Designing a nanobody against dynein light chain roadblock-type 2

A phenylalanine in a loop, flanked by serine and aspartate, is the landmark of this site on dynein light chain roadblock-type 2 from Cyprinodon. Strands, helices and another loop supply the surrounding surface.

Target sequence: MDGVEETLKRIESNASVAGTIVLNSEGVPIRSSFDSGTSSRYGREVSEITALARSAVRDLDPQNDLQLLCIRFNKREIIIGAENNCLLIVFKNLPE

Starting nanobody (VHH): EVQLVESGGGLVQAGGSLRLSCVASGIDVESAVIAWYRQPPGNERDWVATINVTLIKYADSVKGRFTVSRDNAKNTLYLQMNSLEPEDTATYYCWDFVHGIWGQGTLVTVSS

Predicted starting complex, target first:
Amino acid sequence: MDGVEETLKRIESNASVAGTIVLNSEGVPIRSSFDSGTSSRYGREVSEITALARSAVRDLDPQNDLQLLCIRFNKREIIIGAENNCLLIVFKNLPE
Amino acid sequence: EVQLVESGGGLVQAGGSLRLSCVASGIDVESAVIAWYRQPPGNERDWVATINVTLIKYADSVKGRFTVSRDNAKNTLYLQMNSLEPEDTATYYCWDFVHGIWGQGTLVTVSS
Repeated sequence: MDGVEETLKRIESNASVAGTIVLNSEGVPIRSSFDSGTSSRYGREVSEITALARSAVRDLDPQNDLQLLCIRFNKREIIIGAENNCLLIVFKNLPE
Repeated sequence: EVQLVESGGGLVQAGGSLRLSCVASGIDVESAVIAWYRQPPGNERDWVATINVTLIKYADSVKGRFTVSRDNAKNTLYLQMNSLEPEDTATYYCWDFVHGIWGQGTLVTVSS
């Protein structure tokens, strides 16, 4: 958790970051810049996509694991990374 | 349908103050992730401030002079602008992150 807190401080200092969500190992939001309903919905969706991405990576190289997932759409970007047994989800406004 | 409507813009002399309003419908401003942007004449839109559930962030150029606040009863976000300078002249927009919706904008002109 200490590493997550320091990482969040660094990330949230960036002007392009609209907010963050931290998911525990069970995919439950434990910290969020969003309301509880949005956090739960994003958490479920991100957990499902991340699980599929992990499966794909392990099919390509069974000795590896997914480190980072980036989803870019309509002037927004979602970056998903593992940090201390949590998933850290960063939501960004794209400059253009 | 989500809509944002800005108001409160106008002409003000340097050193003056204005308060802009962003009235929301279709979302609750209490829990929304909303940003203020501004577009100076002939230039790109610049980020001004963001409010989310946990914090409010400001661009360095406005920090200490501008303040964001919420009025949940009126479902309205405010941008209080103090110590206005001519470079603050711009059309000001609010933007909802979750839905990707811009308001129509309100013009602020700061004369020297």

Numbering runs sequentially along each chain, without an antibody scheme. At the start, all three binding loops (CDR1, CDR2 and CDR3) touch that landmark, target Phe34. Each variant is built on the incumbent, the best design so far, and compared with it. Nothing here is measured: structures and outcomes alike are computational predictions.

1. Q: Binder Gly100, in CDR3, grazes target Arg76. What does G100A do? A: The predicted effect is neutral, so the starting design stays. Alanine only brushes target Lys75 and Arg76, probably too lightly to matter. Elsewhere, binder Leu55 gains contact with target Glu12, while binder Tyr37 loses its hydrogen bond to target Asn93.

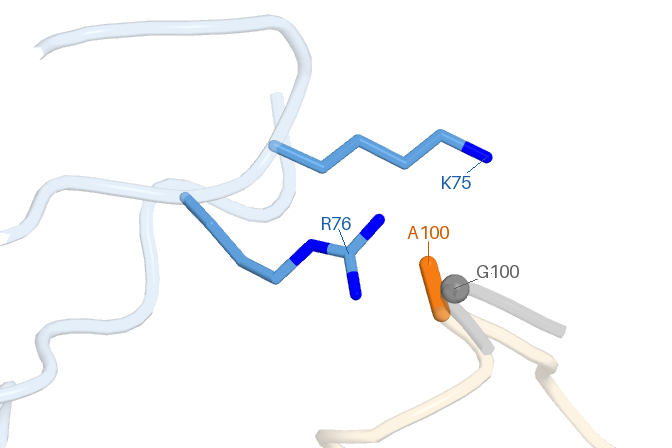
G100A, with the old residue in gray, the new in orange, and target Lys75 and Arg76 in blue. Here and below, any dashes link polar atoms that lie close in one sampled model; the text goes by what most predictions agree on, which may be fewer bonds.

2. Q: Binder Val53, in CDR2, rests against target Ser33 and Phe34, while Trp95, in CDR3, lies on target Asn93. How does V53L/W95N fare? A: The pair is computed to be favorable and becomes the incumbent. Leu53 keeps valine's contacts, including a backbone hydrogen bond with Ser33, and Asn95 hardly reaches Asn93. Binder Val98 gains contact with target Thr38 but loses a backbone hydrogen bond to target Arg76. Leucine may fit better, or shedding tryptophan may let CDR3 settle; this variant cannot separate the two.

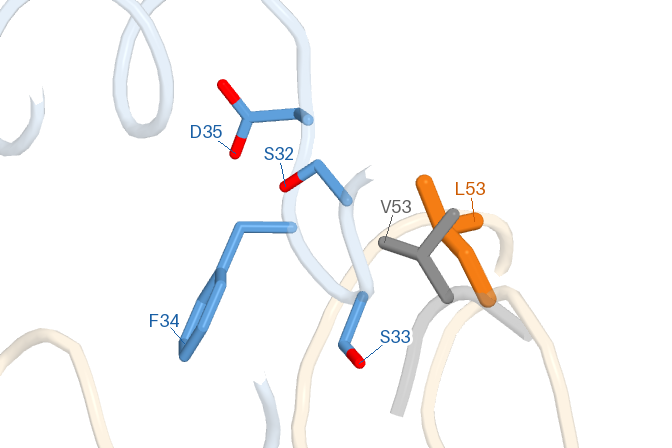
V53L beside target Ser32, Ser33, Phe34 and Asp35.

3. Q: In CDR2, Asn52 hydrogen-bonds to the backbone of target Ala18 and touches Ser33, next to binder Leu53 on target Ser33 and Phe34. What follows from N52L/L53K? A: The predicted effect is strongly negative. No reliable bound arrangement emerges. Losing a hydrogen-bonding amide could be responsible, as could putting a charge against an aromatic ring.

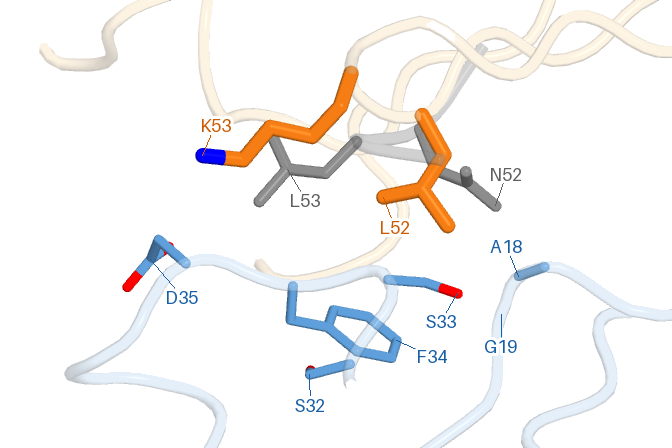
N52L/L53K overlaid on the incumbent's pose, near target Ala18, Ser33 and Phe34.

4. Q: What if L53T alone alters the binder's contact with target Ser33 and Phe34? A: This is computed to be highly unfavorable, and the nanobody's placement becomes uncertain. Threonine is close in shape to the original valine, which suggests that its polar hydroxyl, more than its size, is the problem beside Phe34.

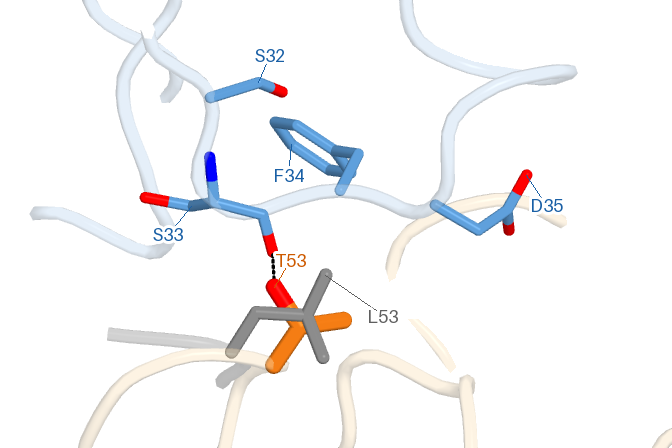
L53T with the target stretch from Ser32 to Asp35.

5. Q: Thr54, in CDR2, only skims target Glu12, Ser32 and Ser33. What happens with T54V? A: A large negative effect is predicted, with no dependable pose. Valine swaps a hydroxyl for a methyl, so the hydroxyl may support the loop's shape or suit its polar surroundings. The light contacts alone do not explain so large a loss.

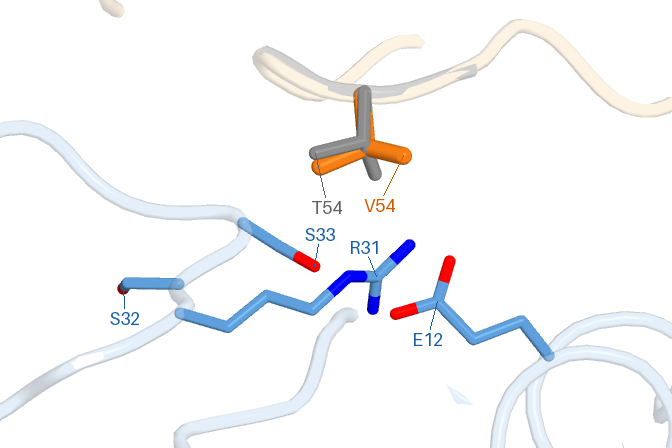
T54V among target Glu12, Arg31, Ser32 and Ser33.

6. Q: Binder Asn52 offers its amide to the backbone of target Ala18. How does N52D compare? A: It is computed to be very unfavorable, and the complex has no convincing geometry. Aspartate has nearly the same shape, but its charged side chain cannot donate a hydrogen bond, which is probably what this backbone needs.

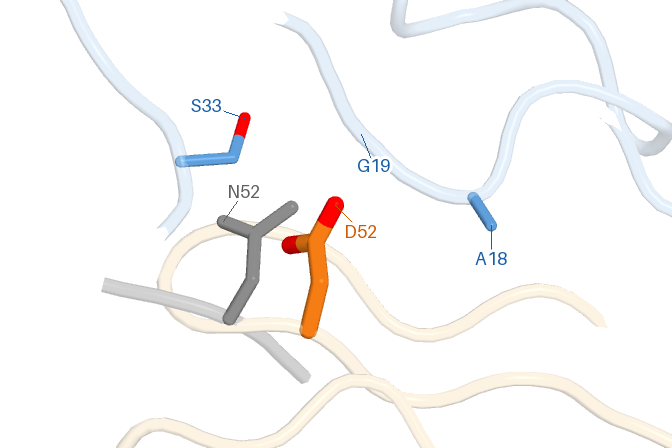
N52D near target Ala18, Gly19 and Ser33.

7. Q: Lys57, in CDR2, hydrogen-bonds to the target backbone at Glu12, Asn14 and Val17. What is the effect of K57E? A: The predicted effect is negative. Glutamate leans on target Ser13 and loses those bonds, although binder Thr54 gains one to target Ser33. Backbone carbonyl oxygens welcome a positive hydrogen-bond donor, and a carboxylate is likely a poor substitute.

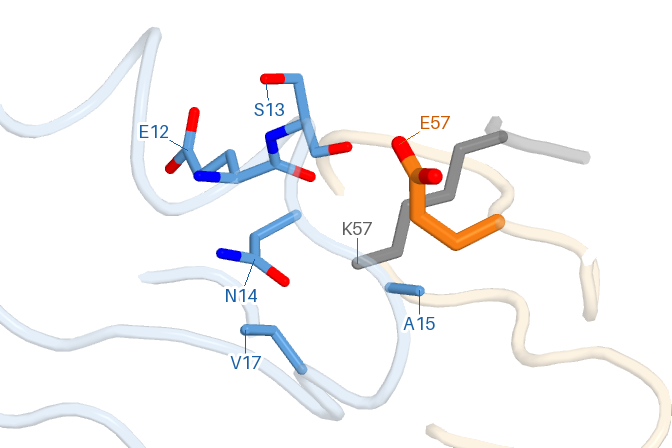
K57E with target Glu12, Ser13, Asn14, Ala15 and Val17.

8. Q: Binder Leu53 meets target Ser33 backbone to backbone and also lies against Phe34. What does L53G do? A: The change is computed to be strongly unfavorable, leaving no well-defined binding mode. Glycine could still form the backbone bond in principle, so lost packing or a floppier loop is the likelier cause.

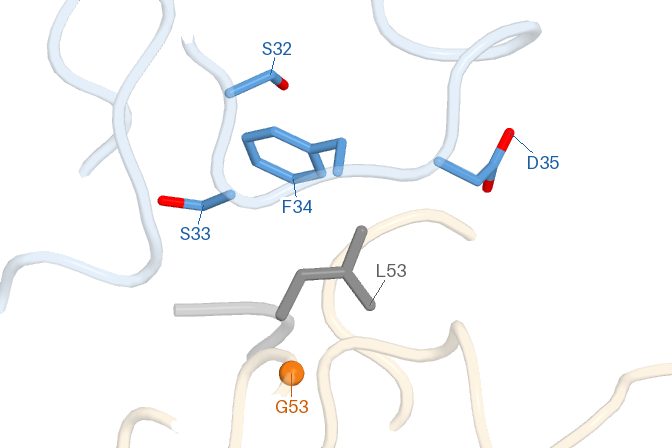
L53G overlaid on the incumbent's pose, beside target Ser32 to Asp35.

9. Q: How does K57S fare, replacing the binder lysine that reaches the backbone of target Glu12, Asn14 and Val17? A: Its predicted effect is negative. Serine just grazes Glu12, and binder Thr54 again bonds to target Ser33. Since neutral and acidic replacements both fall short, losing lysine's bonds seems a better explanation than charge repulsion alone.

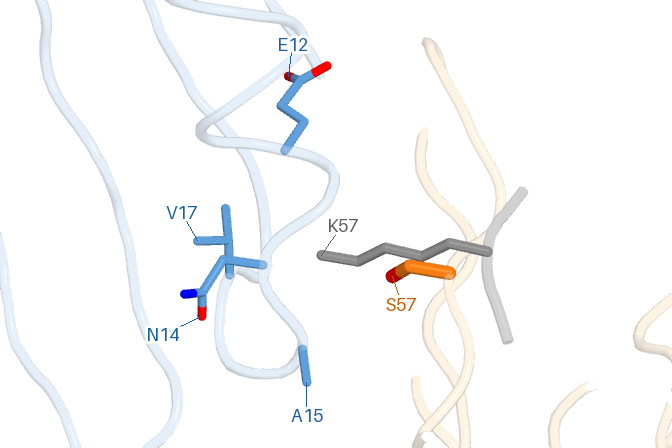
K57S near target Glu12, Asn14, Ala15 and Val17.

10. Q: Ser31, in CDR1, lightly touches target Asp35, as binder Thr54 does target Glu12, Ser32 and Ser33. What comes of S31L/T54G? A: The pair is computed to be very unfavorable and cannot be placed with confidence. Glycine removes the hydroxyl at 54, as valine does, but a greasy leucine beside Asp35 may also contribute.

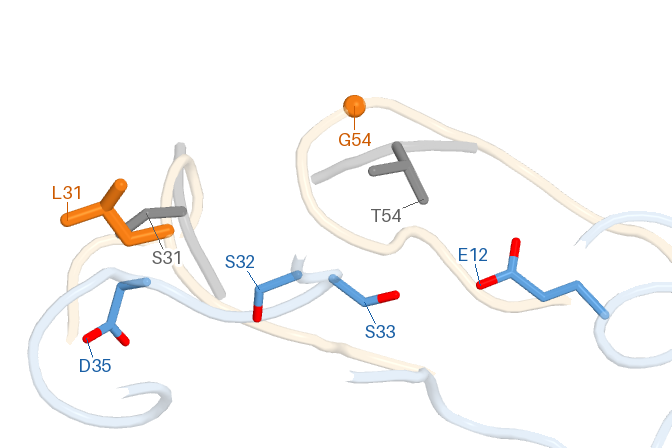
S31L/T54G overlaid on the incumbent's pose, with target Glu12, Ser32, Ser33 and Asp35.

11. Q: What about S31V/T54I, which puts branched hydrocarbons at those same light contacts? A: The predicted effect is sharply negative, again without a trustworthy pose. This fits a need for threonine's hydroxyl at binder position 54, though the change at 31 prevents firm attribution.

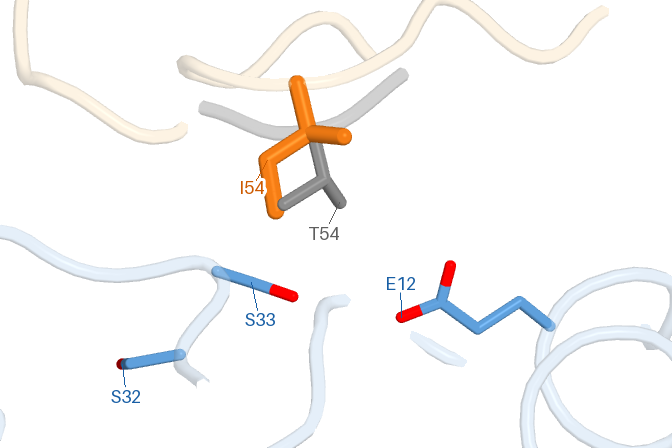
T54I overlaid on the incumbent's pose, near target Glu12, Ser32 and Ser33.

12. Q: Phe97, in CDR3, nestles among target Ala18, Phe34, Arg76, Phe91 and Asn93, and binder Leu53 also touches Phe34. How does L53F/F97H do? A: It is computed to be highly unfavorable, and no clear docking emerges. Histidine may be too small and polar for this pocket, or phenylalanine too bulky at 53.

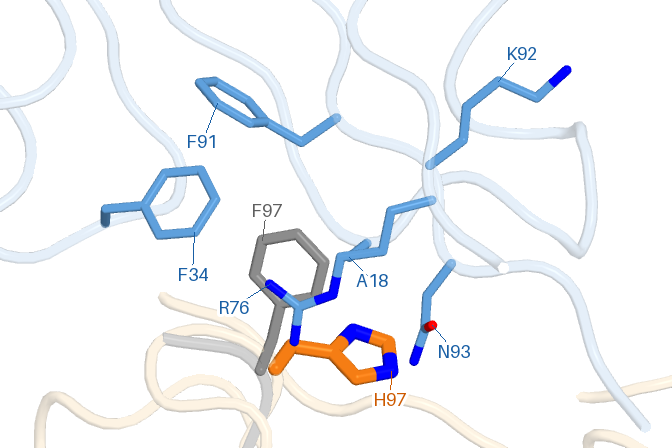
F97H overlaid on the incumbent's pose, among target Ala18, Phe34, Arg76, Phe91 and Asn93.

13. Q: Binder Asn52 bonds to target Ala18, while Val98, in CDR3, sits against target Phe34 and Thr38. What does N52T/V98W bring? A: A strongly negative effect is predicted, and the bound position is unresolved. Threonine may not reach the Ala18 backbone, and tryptophan may crowd the helix carrying Thr38. Either could suffice.

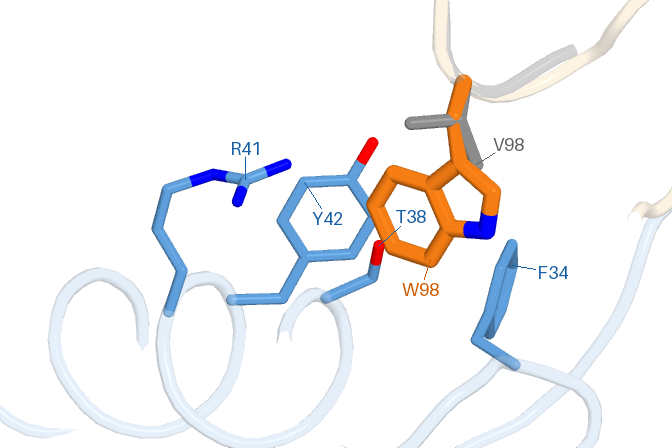
V98W overlaid on the incumbent's pose, with target Phe34, Thr38, Arg41 and Tyr42.

14. Q: What happens when F97M alone replaces the binder's ring against target Phe34, Phe91 and their neighbors? A: The change is computed to be markedly unfavorable, with no credible complex. Methionine is hydrophobic but flexible, so the pocket appears to want a broad, rigid aromatic face as well.

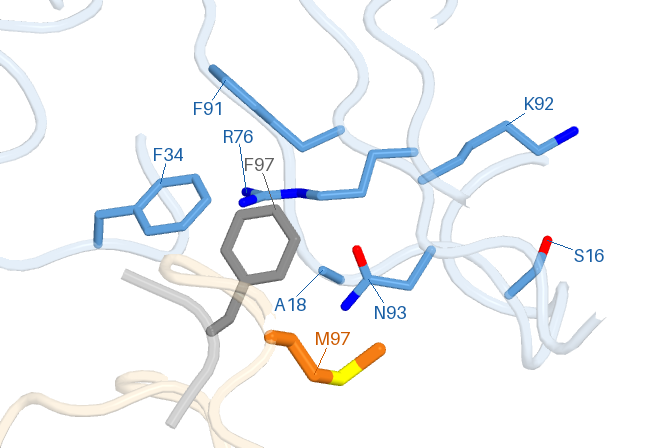
F97M among target Ala18, Phe34, Arg76, Phe91 and Asn93.

15. Q: Leu55, in CDR2, lies against Glu12 on a target helix. How does L55F fare? A: The predicted effect is positive, making this the incumbent. Phe55 keeps the Glu12 contact and reaches target Gly19, whose lack of a side chain plausibly leaves room for a flat ring. Binder Thr54 now presses against target Ser33 and hydrogen-bonds to it, and binder Lys57 adds contact with target Ala15.

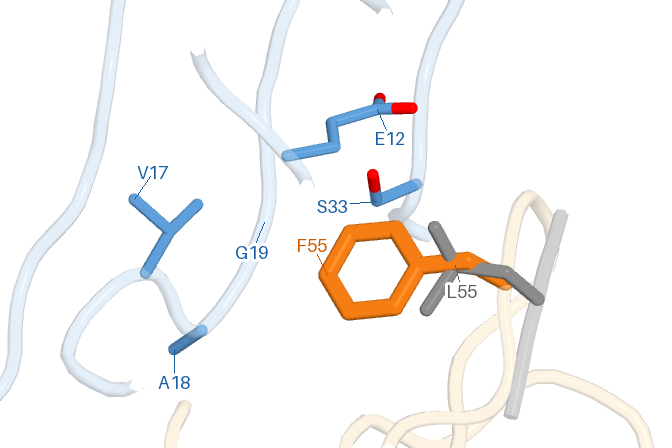
L55F near target Glu12, Val17, Ala18, Gly19 and Ser33.

16. Q: Binder Phe97 occupies the pocket of target Ala18, Phe34, Arg76, Phe91 and Asn93. What does F97W do there? A: It is computed to be favorable and is carried forward. Trp97 keeps the packing against Ala18, Phe34, Arg76 and Phe91, retains a backbone hydrogen bond to Arg76, and now hydrogen-bonds to Asn93. Its indole likely suits a hydrophobic pocket with a polar rim, offering both an aromatic face and an NH donor.

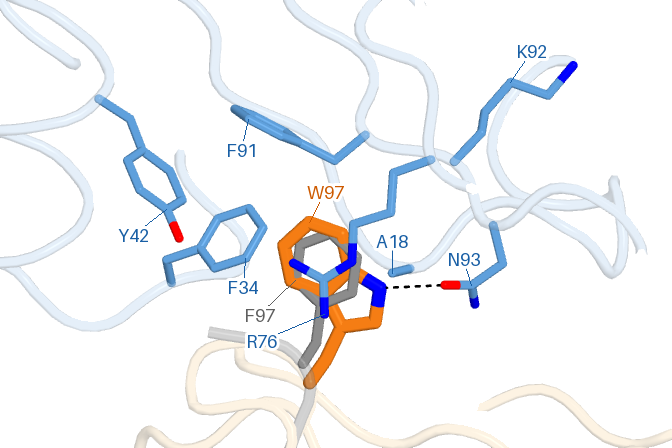
F97W among target Ala18, Phe34, Arg76, Phe91 and Asn93.

17. Q: Asp28, in CDR1, has no lasting contact with the target. What is the effect of D28T? A: The prediction is essentially unchanged, and the incumbent stays. Threonine finds no steady partner either, presumably because the position lies outside the interface.

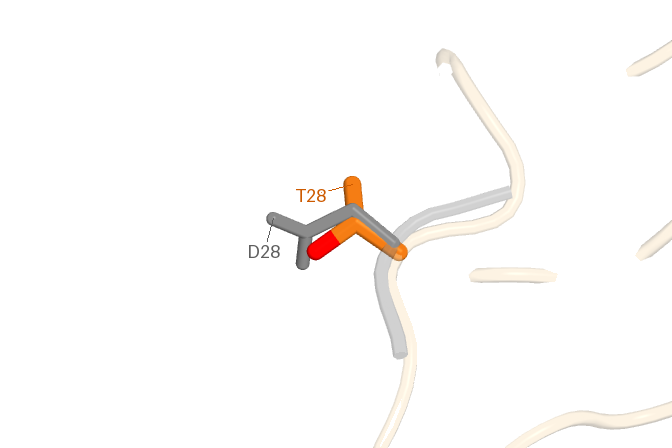
D28T, with no target residue close enough to draw.

18. Q: Asn95, in CDR3, by now makes no consistent target contact. What follows when N95W restores the starting residue? A: The change is computed to be strongly unfavorable and is dropped. Yet Trp95 rests on target Arg76 and hydrogen-bonds to target Asn93, while binder Trp97 gains a bond to the backbone of target Lys92. These contacts do not explain the loss. Two nearby tryptophans may strain CDR3, so the penalty need not be the same in the starting design.

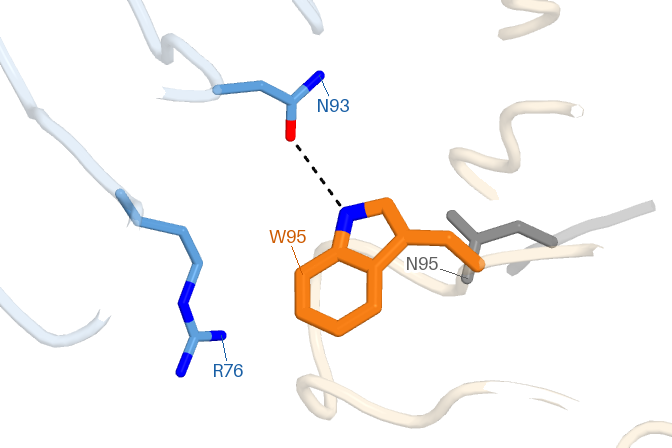
N95W beside target Arg76 and Asn93.

The best design is variant 16, carrying V53L/L55F/W95N/F97W. It is computed to be far more favorable than the start, with moderate confidence in the predicted interface.

Final sequence: EVQLVESGGGLVQAGGSLRLSCVASGIDVESAVIAWYRQPPGNERDWVATINLTFIKYADSVKGRFTVSRDNAKNTLYLQMNSLEPEDTATYYCNDWVHGIWGQGTLVTVSS

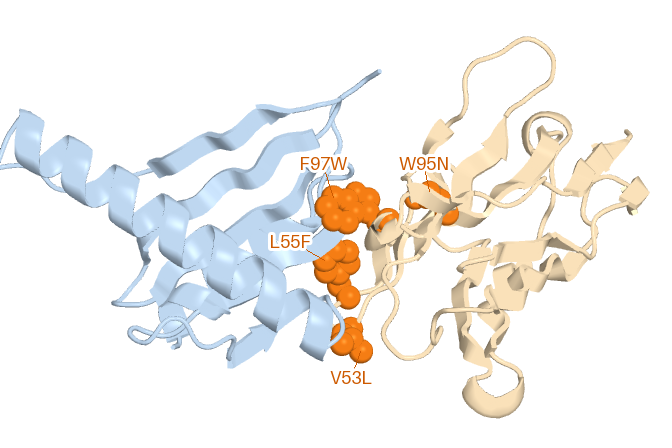
The final complex, with the target in pale blue, the binder in pale orange, and side chains that differ from the start as orange spheres.

Against this target, the predictions favor a CDR2 that engages exposed backbone: Asn52 as a donor to target Ala18, and a long, positive Lys57 reaching target Glu12, Asn14 and Val17. Between them, they favor an aliphatic residue such as leucine at 53 against target Phe34, threonine's hydroxyl at 54 beside target Ser33, and an aromatic ring at 55 over target Glu12 and Gly19.

In CDR3, they favor a large aromatic at 97, with tryptophan the best tried, and the smaller asparagine at 95 alongside it. Binder Val98 and Val33 add packing around target Phe34, though neither is tested alone. The changes to avoid are an acid at 52, a polar residue or glycine at 53, loss of the hydroxyl at 54, loss of the lysine at 57, a flexible chain at 97, and a second tryptophan at 95, whose extra contacts come with a much poorer prediction.